Side-chain edits in a minibinder against YncA

A binder at this site on YncA, an N-acyltransferase from Actinomycetes, had to cover a surface rich in charged and polar groups, which are costly to take out of water. A target helix presented glutamates beside a histidine, a leucine, a serine and a threonine, while a nearby loop mixed basic residues with small side chains and a phenylalanine.

The target sequence was: MSDAPAVPQTPAAAETPQPAPAAGIRAARTEDLAAVRDIYNHYVRTSTVTFDEEETELAVWEHKHELLASTGLPFLVAEDAAGVVLGFAYAQHWRAKSAYRFSAENTIYLSPDAAGRGLGKALLEALLDASAKAGLHELIAVIEPTAAAASIALHHRYGFVDAGHLKGVGVKFGRTLDVLFLQKSL

The starting 90-residue minibinder was: GLTEEEVRAIWLKFPKLVNKLNKALQAGESEKKLEKLGKKVAKYYKKHKDVMKESEIELLALNNKKLDIWMVAEGDDLKVHIERKPGASQ

Predicted structure:
Amino acid sequence: MSDAPAVPQTPAAAETPQPAPAAGIRAARTEDLAAVRDIYNHYVRTSTVTFDEEETELAVWEHKHELLASTGLPFLVAEDAAGVVLGFAYAQHWRAKSAYRFSAENTIYLSPDAAGRGLGKALLEALLDASAKAGLHELIAVIEPTAAAASIALHHRYGFVDAGHLKGVGVKFGRTLDVLFLQKSL
Amino acid sequence: GLTEEEVRAIWLKFPKLVNKLNKALQAGESEKKLEKLGKKVAKYYKKHKDVMKESEIELLALNNKKLDIWMVAEGDDLKVHIERKPGASQ
Repeated sequence: MSDAPAVPQTPAAAETPQPAPAAGIRAARTEDLAAVRDIYNHYVRTSTVTFDEEETELAVWEHKHELLASTGLPFLVAEDAAGVVLGFAYAQHWRAKSAYRFSAENTIYLSPDAAGRGLGKALLEALLDASAKAGLHELIAVIEPTAAAASIALHHRYGFVDAGHLKGVGVKFGRTLDVLFLQKSL
Repeated sequence: GLTEEEVRAIWLKFPKLVNKLNKALQAGESEKKLEKLGKKVAKYYKKHKDVMKESEIELLALNNKKLDIWMVAEGDDLKVHIERKPGASQ
């Protein structure tokens, strides 16, 4: 399973209060994973928020979900009152050297239908809490900055700081792309 | 070659073995029990090394207040380490 760069973005976080369906943040279940896959694959097809160019299969998400659960790392979904999955978030170990074992990359994706509801904030808050409880010390967000102003702003609001900017490291849709790293100590 | 269904089954079974180790860790089971469960994880990884290498698993880490456990892929083997955290008591 390849590393997915970039955290997907909501369009600008909802700054205006709106009546919203009751939405809950909870641990992902196996039955959520088809919806998780479909949200992610939308962005694979349409966006630079992920550098994956091939859609992922359900089995890949099943494996990731079981592996994160098996190691006590969080995999969370946001759902509305009808049980529709509107977004997901997880933390996975940053890199394969044992010295990195307390560092993780965080990932947040929202359904395109869920923009403007504050769900990015809710998922990030829950992910930070769950990651600290899991014993992680550092979180790293990996973001393609041309598609991600709202995500960058959200991460800055929650205490992530700029930790590096790699220029020209990706190519998608014929565009040369940068990666911004944001980092938070827990 | 293995069928896609066989590969998927291996991909799903391996984390269940890791979860059994983690549940034992969170339950405060003895280090001897944890070593035994870690050996089962490592044995399964090696039995299915060709599938496991395609899954790109390189590092898995577990912990509680007293212990760190980490597992690192090295060639065909998954090496399991159990270490007391600094200052932890039995």

Each candidate was made from the best design so far, called the template, and compared with it. All structures and changes in binding described here were computed, and none was measured.

The first candidate carried W11L, in the binder's first helix, and was predicted to strengthen binding. Trp11 had rested against target Val60 and His63. Leu11 gave up Val60 but kept both the packing and a backbone hydrogen bond with His63. Elsewhere, binder Lys16 gained a salt bridge to target Glu66, and binder Ile57 left target Leu67. The smaller side chain may have let the helix settle differently. This candidate became the template.

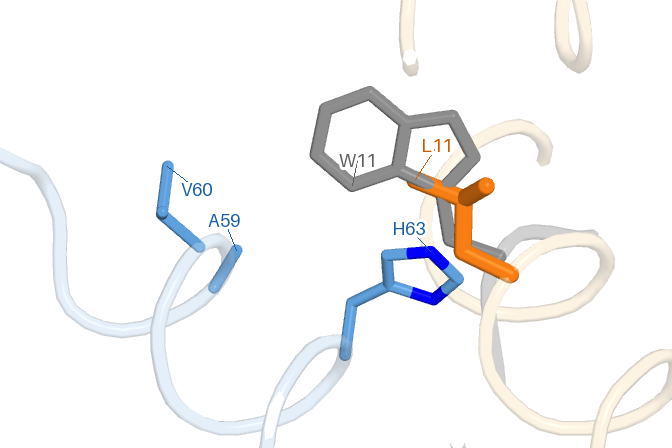
W11L is shown near target Ala59, Val60 and His63, with the old side chain gray, the new one orange and target residues blue. Only one of the repeated predictions is pictured each time, with dashes for its possible hydrogen bonds; the text follows the consensus of the predictions, so the two can differ.

Pairing V18T in the first helix with E58L in a binder loop scored far below the template. Val18 had packed against target Ser70, and Glu58 against target Ala96. The candidate could not be placed reliably on the target, so there were no new contacts to read, and the effects of the two edits could not be separated.

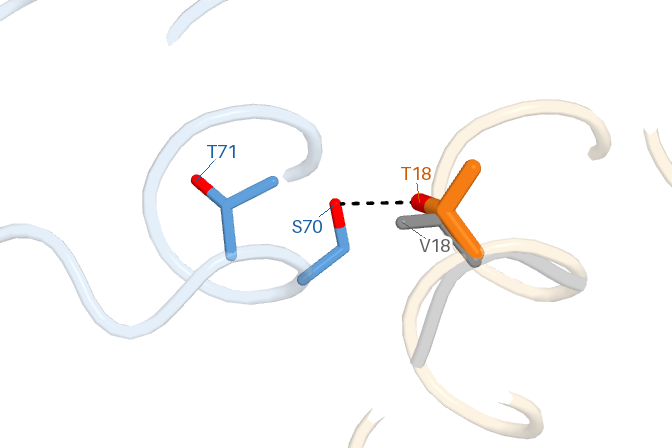
V18T is shown with target Ser70 and Thr71.

V18N alone was predicted to be strongly deleterious. Valine's contact with target Ser70 gave way to a model with no dependable binding mode. Asparagine brings an amide that needs hydrogen-bond partners when buried, and this spot may have offered none.

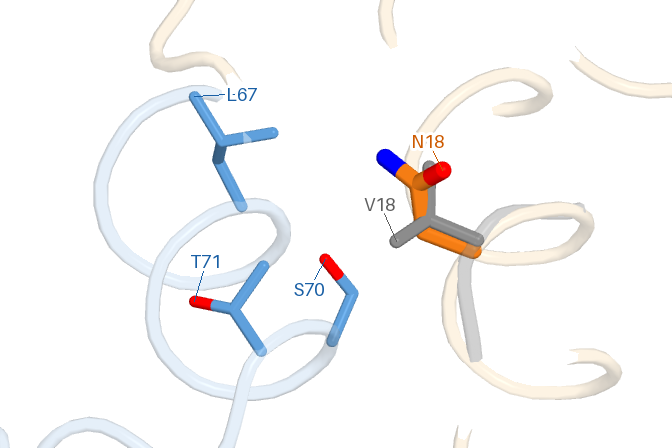
V18N is laid onto the earlier design's pose beside target Leu67, Ser70 and Thr71.

The loop edit E58Y was predicted to weaken binding. Tyr58 lay against target Ala96, as glutamate had, but contacts shifted elsewhere. Binder Lys16 lost its salt bridge, binder Ala61 and Asp68 came away from target Arg101, and binder Glu4 approached the like-charged target Glu57. These changes may have outweighed the return of binder Ile57 to target Leu67.

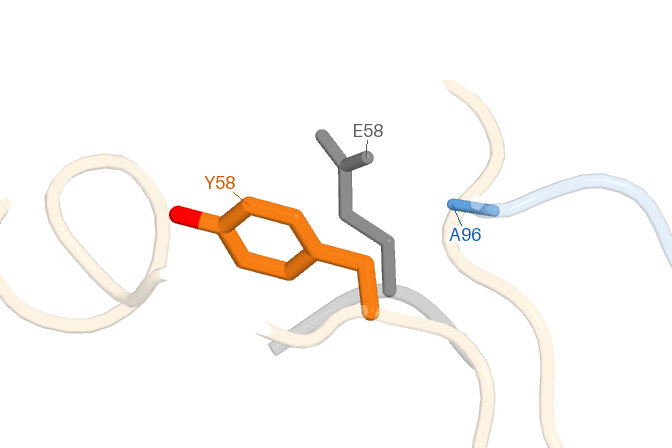
E58Y is shown next to target Ala96.

With E58D, the candidate scored far below the template, and its position on the target was uncertain. Aspartate keeps the charge of glutamate but is one methylene shorter, which suggests that reaching target Ala96 mattered and that charge alone was not enough.

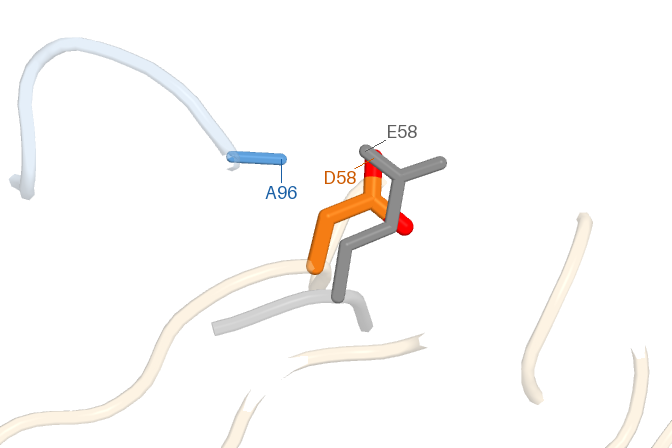
E58D is shown next to target Ala96.

Two edits in the first helix, L12R and P15F, were together predicted to stabilize the complex greatly. Leu12 had leaned on target Glu62, whereas Arg12 formed a salt bridge with target Glu66. Pro15 had touched target Glu66 and Leu67, and Phe15 extended that coverage to His63 and Ser70. Binder Leu11 lost its hold on target His63, and binder Lys16 its salt bridge. Replacing proline, which lacks a backbone amide hydrogen, may also have steadied the helix, although neither edit was tested alone. Both entered the template.

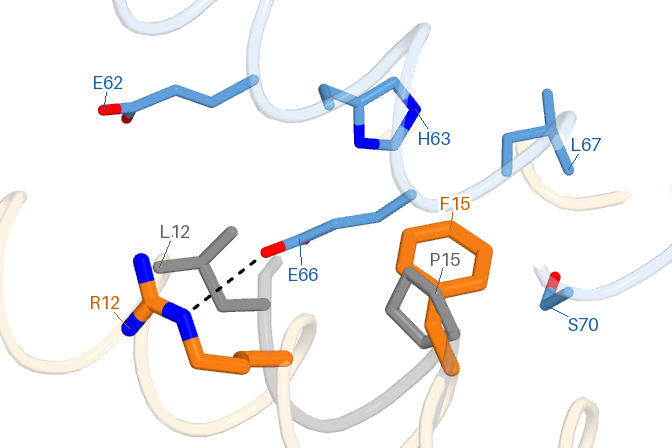
P15F and L12R are shown with target Glu62, His63, Glu66, Leu67 and Ser70.

F15W, combined with D68N in the binder's second strand, was predicted to be highly deleterious. In the template, Phe15 lay along the target helix, while Asp68 paired with target Arg101 and touched target Phe102. No trustworthy complex emerged for the candidate. The bulkier ring, the lost charge or both could have been responsible.

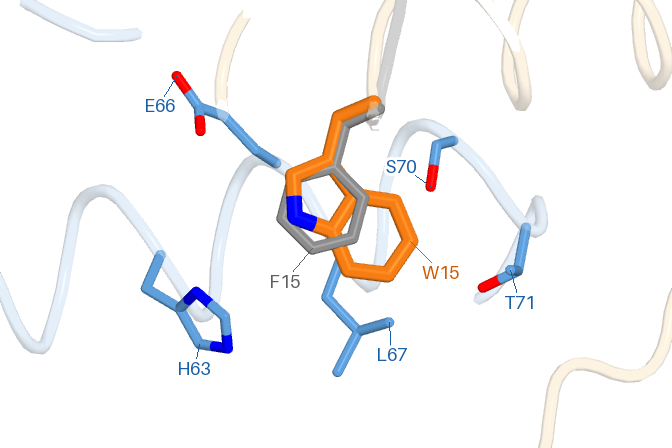
F15W is overlaid on the earlier design's pose with target His63, Glu66, Leu67, Ser70 and Thr71.

In the binder's first strand, L59V was predicted to weaken binding sharply. Leu59 had nestled against Ala96 and Ser98 in the target loop, and with valine the binder found no clear placement. Valine generally suits strands, so its shorter reach is a likelier explanation than a disturbed backbone.

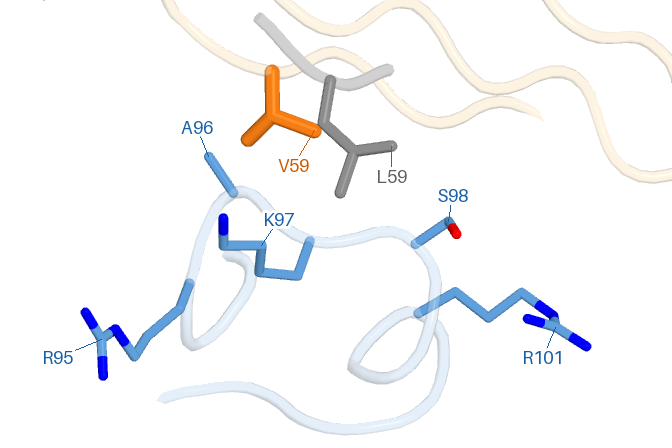
L59V is shown with target Arg95, Ala96, Lys97, Ser98 and Arg101.

The edit F15Y was predicted to be neutral. Tyr15 covered the same target residues as phenylalanine and added a hydrogen bond to target His63, while binder Ile57 lost contact with that histidine. A new hydrogen bond often only repays the cost of taking its partners out of water, as may have happened here. The template kept Phe15.

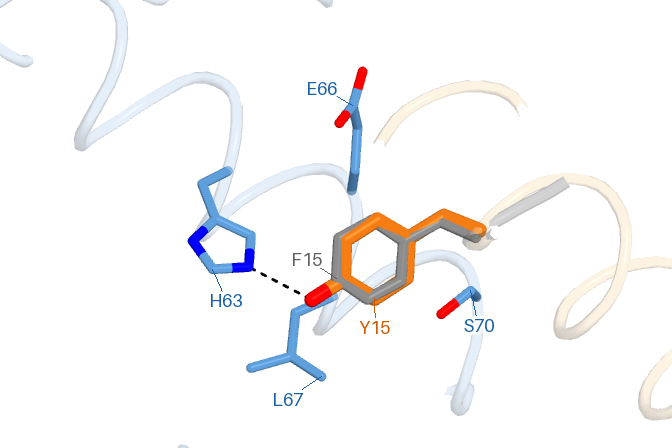
F15Y is shown against target His63, Glu66, Leu67 and Ser70.

A candidate bearing R12N and D68L scored far below the template and had no well-defined bound arrangement. The edits removed the charges that had paired binder Arg12 with target Glu66 and binder Asp68 with target Arg101. Lost charge pairing is a plausible cause, but the share of each edit is unknown.

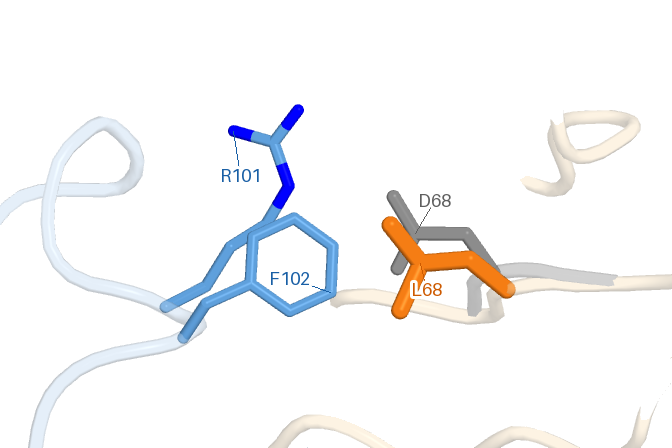
D68L is shown beside target Arg101 and Phe102.

V18Q was predicted to destabilize the complex severely. Where valine had met target Ser70, no reliable contacts could be assigned to glutamine. The longer amide thus fared like asparagine, supporting the inference that this helix position preferred a compact, nonpolar side chain.

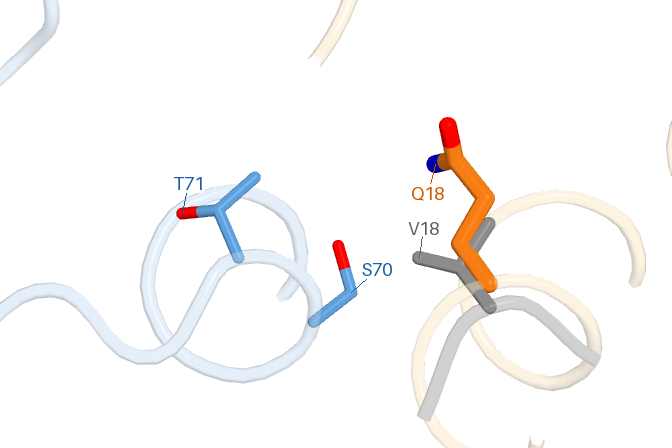
V18Q is shown with target Ser70 and Thr71.

The second-strand edit W70R was predicted to be deleterious. Trp70 had lain against target Arg101, and Arg70 still did, but it brought a positive charge close to another. An aromatic ring is a good partner for a guanidinium group, so the edit probably traded attraction for repulsion.

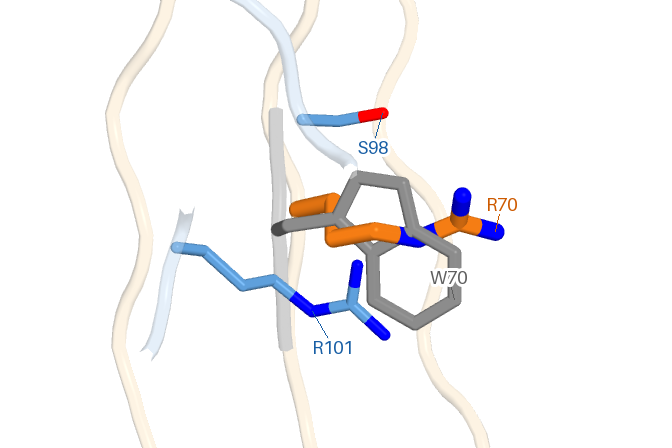
W70R is shown near target Ser98 and Arg101.

On the same strand, D68E scored far below the template. Glu68 retained the salt bridge to target Arg101 and the contact with target Phe102, while binder Leu59 replaced binder Ala61 against that arginine. These contacts do not explain so large a drop, though the longer side chain may have fitted only with strain.

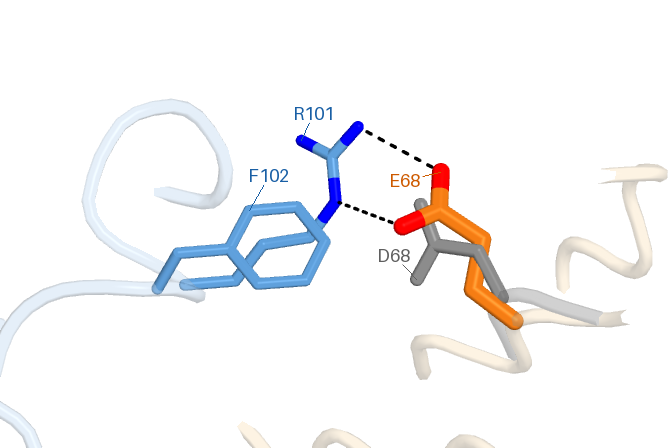
D68E is shown beside target Arg101 and Phe102.

L59A together with D68E was predicted to weaken binding greatly, and the model gave no convincing placement. Alanine lacks most of the side chain with which Leu59 had reached target Ala96 and Ser98. However, D68E had been very costly alone, so this candidate said little about alanine itself.

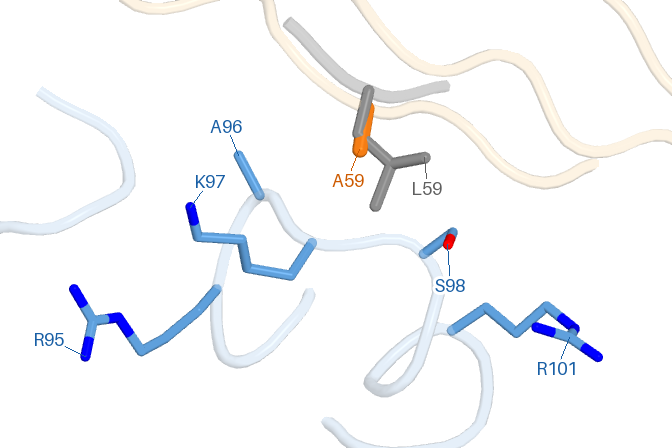
L59A is shown with target Arg95, Ala96, Lys97, Ser98 and Arg101.

The helix edit R12K scored about level with the template. Arg12 had formed a salt bridge with target Glu66, which Lys12 only grazed. A nearby positive charge may have been sufficient, or the bridge may have contributed little. Arg12 stayed in the template.

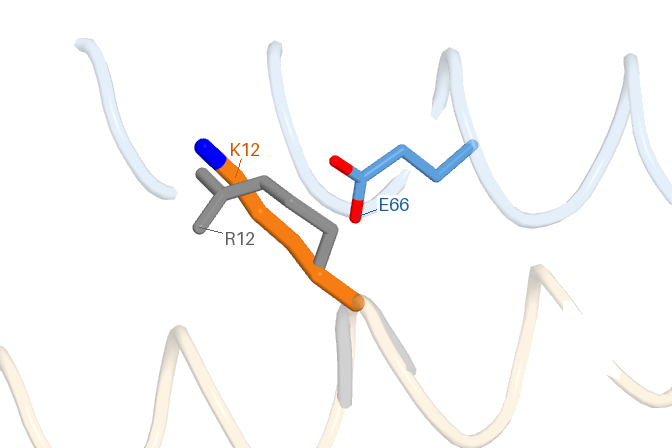
R12K is shown with target Glu66.

L62F, in the first strand, was predicted to be beneficial. Both leucine and phenylalanine sat against target Thr71, and binder Asn63 lost a hydrogen bond to the backbone of target Ala134. The contacts offer no clear reason for the gain, although the broader ring may have covered the threonine more fully. Phe62 was carried forward.

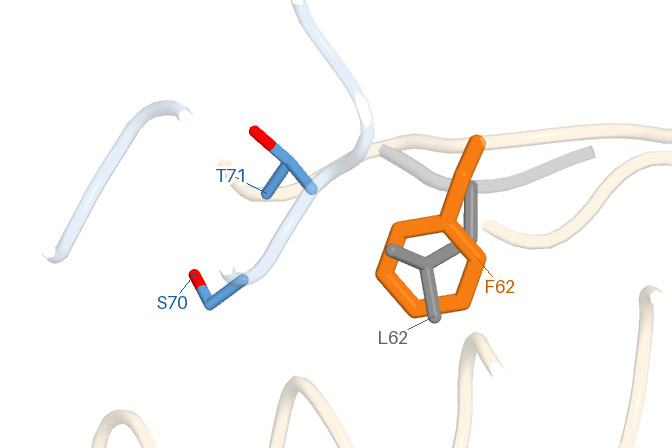
L62F is shown near target Ser70 and Thr71.

A candidate combining F15L, L17K and N19G in the first helix with S55A in the third scored above the template. Leu15 kept the ring's contacts with target Glu66, Leu67 and Ser70, but not His63. Gly19 only brushed target Ser70, where Asn19 had packed, and Ala55 lacked serine's faint contact with target His63. Neither Leu17 nor Lys17 steadily touched the target. Binder Arg12 gained packing against target Glu66. No single edit could be credited, and all four passed into the template.

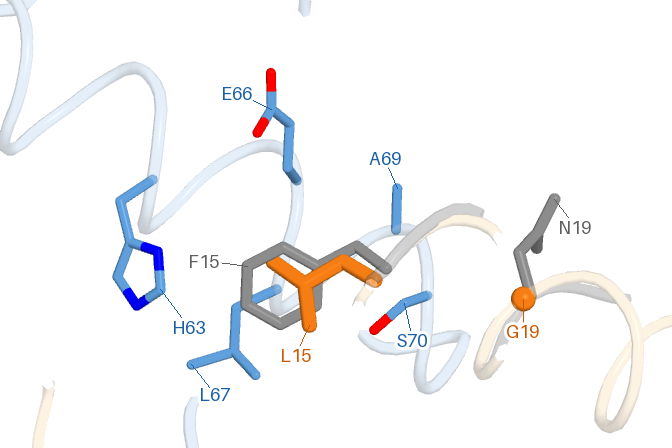
F15L and N19G are shown with target His63, Glu66, Leu67, Ala69 and Ser70.

The first-strand pair L59A and F62Y was predicted to be strongly deleterious. Leu59 had contacted target Ala96, Ser98 and Arg101, and Phe62 had covered target Thr71, but the candidate's binding mode was unresolved. A penalty for shortening Leu59 would agree with L59V, though the added hydroxyl of Tyr62 could also have contributed.

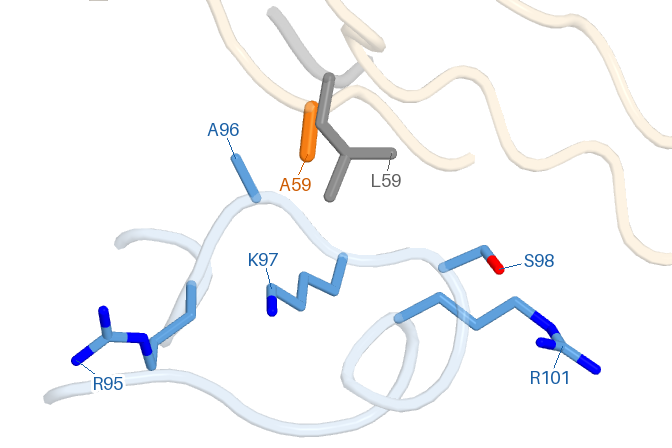
L59A is shown among target Arg95, Ala96, Lys97, Ser98 and Arg101.

The best design of the series carried W11L, L12R, P15L, L17K, N19G, S55A and L62F. It scored far above the start, and its interface was modelled with confidence.

Its sequence was: GLTEEEVRAILRKFLKKVGKLNKALQAGESEKKLEKLGKKVAKYYKKHKDVMKEAEIELLAFNNKKLDIWMVAEGDDLKVHIERKPGASQ

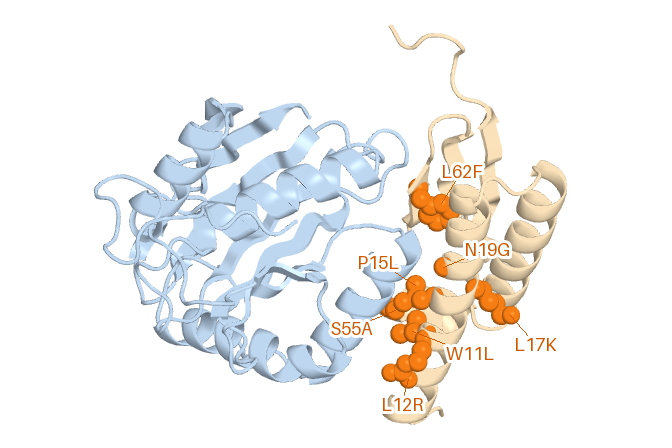
The whole final complex is shown with the target pale blue, the binder pale orange and the side chains that differ from the start as orange spheres.

Against the target helix, the predictions favored mostly nonpolar side chains on the binder. Leucine was preferred to tryptophan at position 11, beside target His63, and phenylalanine to leucine at 62, which joined binder Leu60 over target Thr71. Binder position 15 accepted phenylalanine and tyrosine about equally and held leucine in the best design, while arginine or lysine served at 12, near target Glu66. At target Ser70, the models favored the compact binder Val18, with binder Asn22 hydrogen-bonding to the serine's backbone.

Against the target loop, the predictions favored closely matched side-chain lengths: binder Glu58 on target Ala96, a full leucine at binder position 59 across target Ala96, Ser98 and Arg101, and the short, acidic Asp68 and aromatic Trp70 of the binder around that arginine. They argued against amides at binder position 18, aspartate or tyrosine at 58, a shorter side chain at 59, a longer acid at 68 and arginine at 70. On this side of the interface, even edits that changed a side chain by a single methylene carried large predicted costs.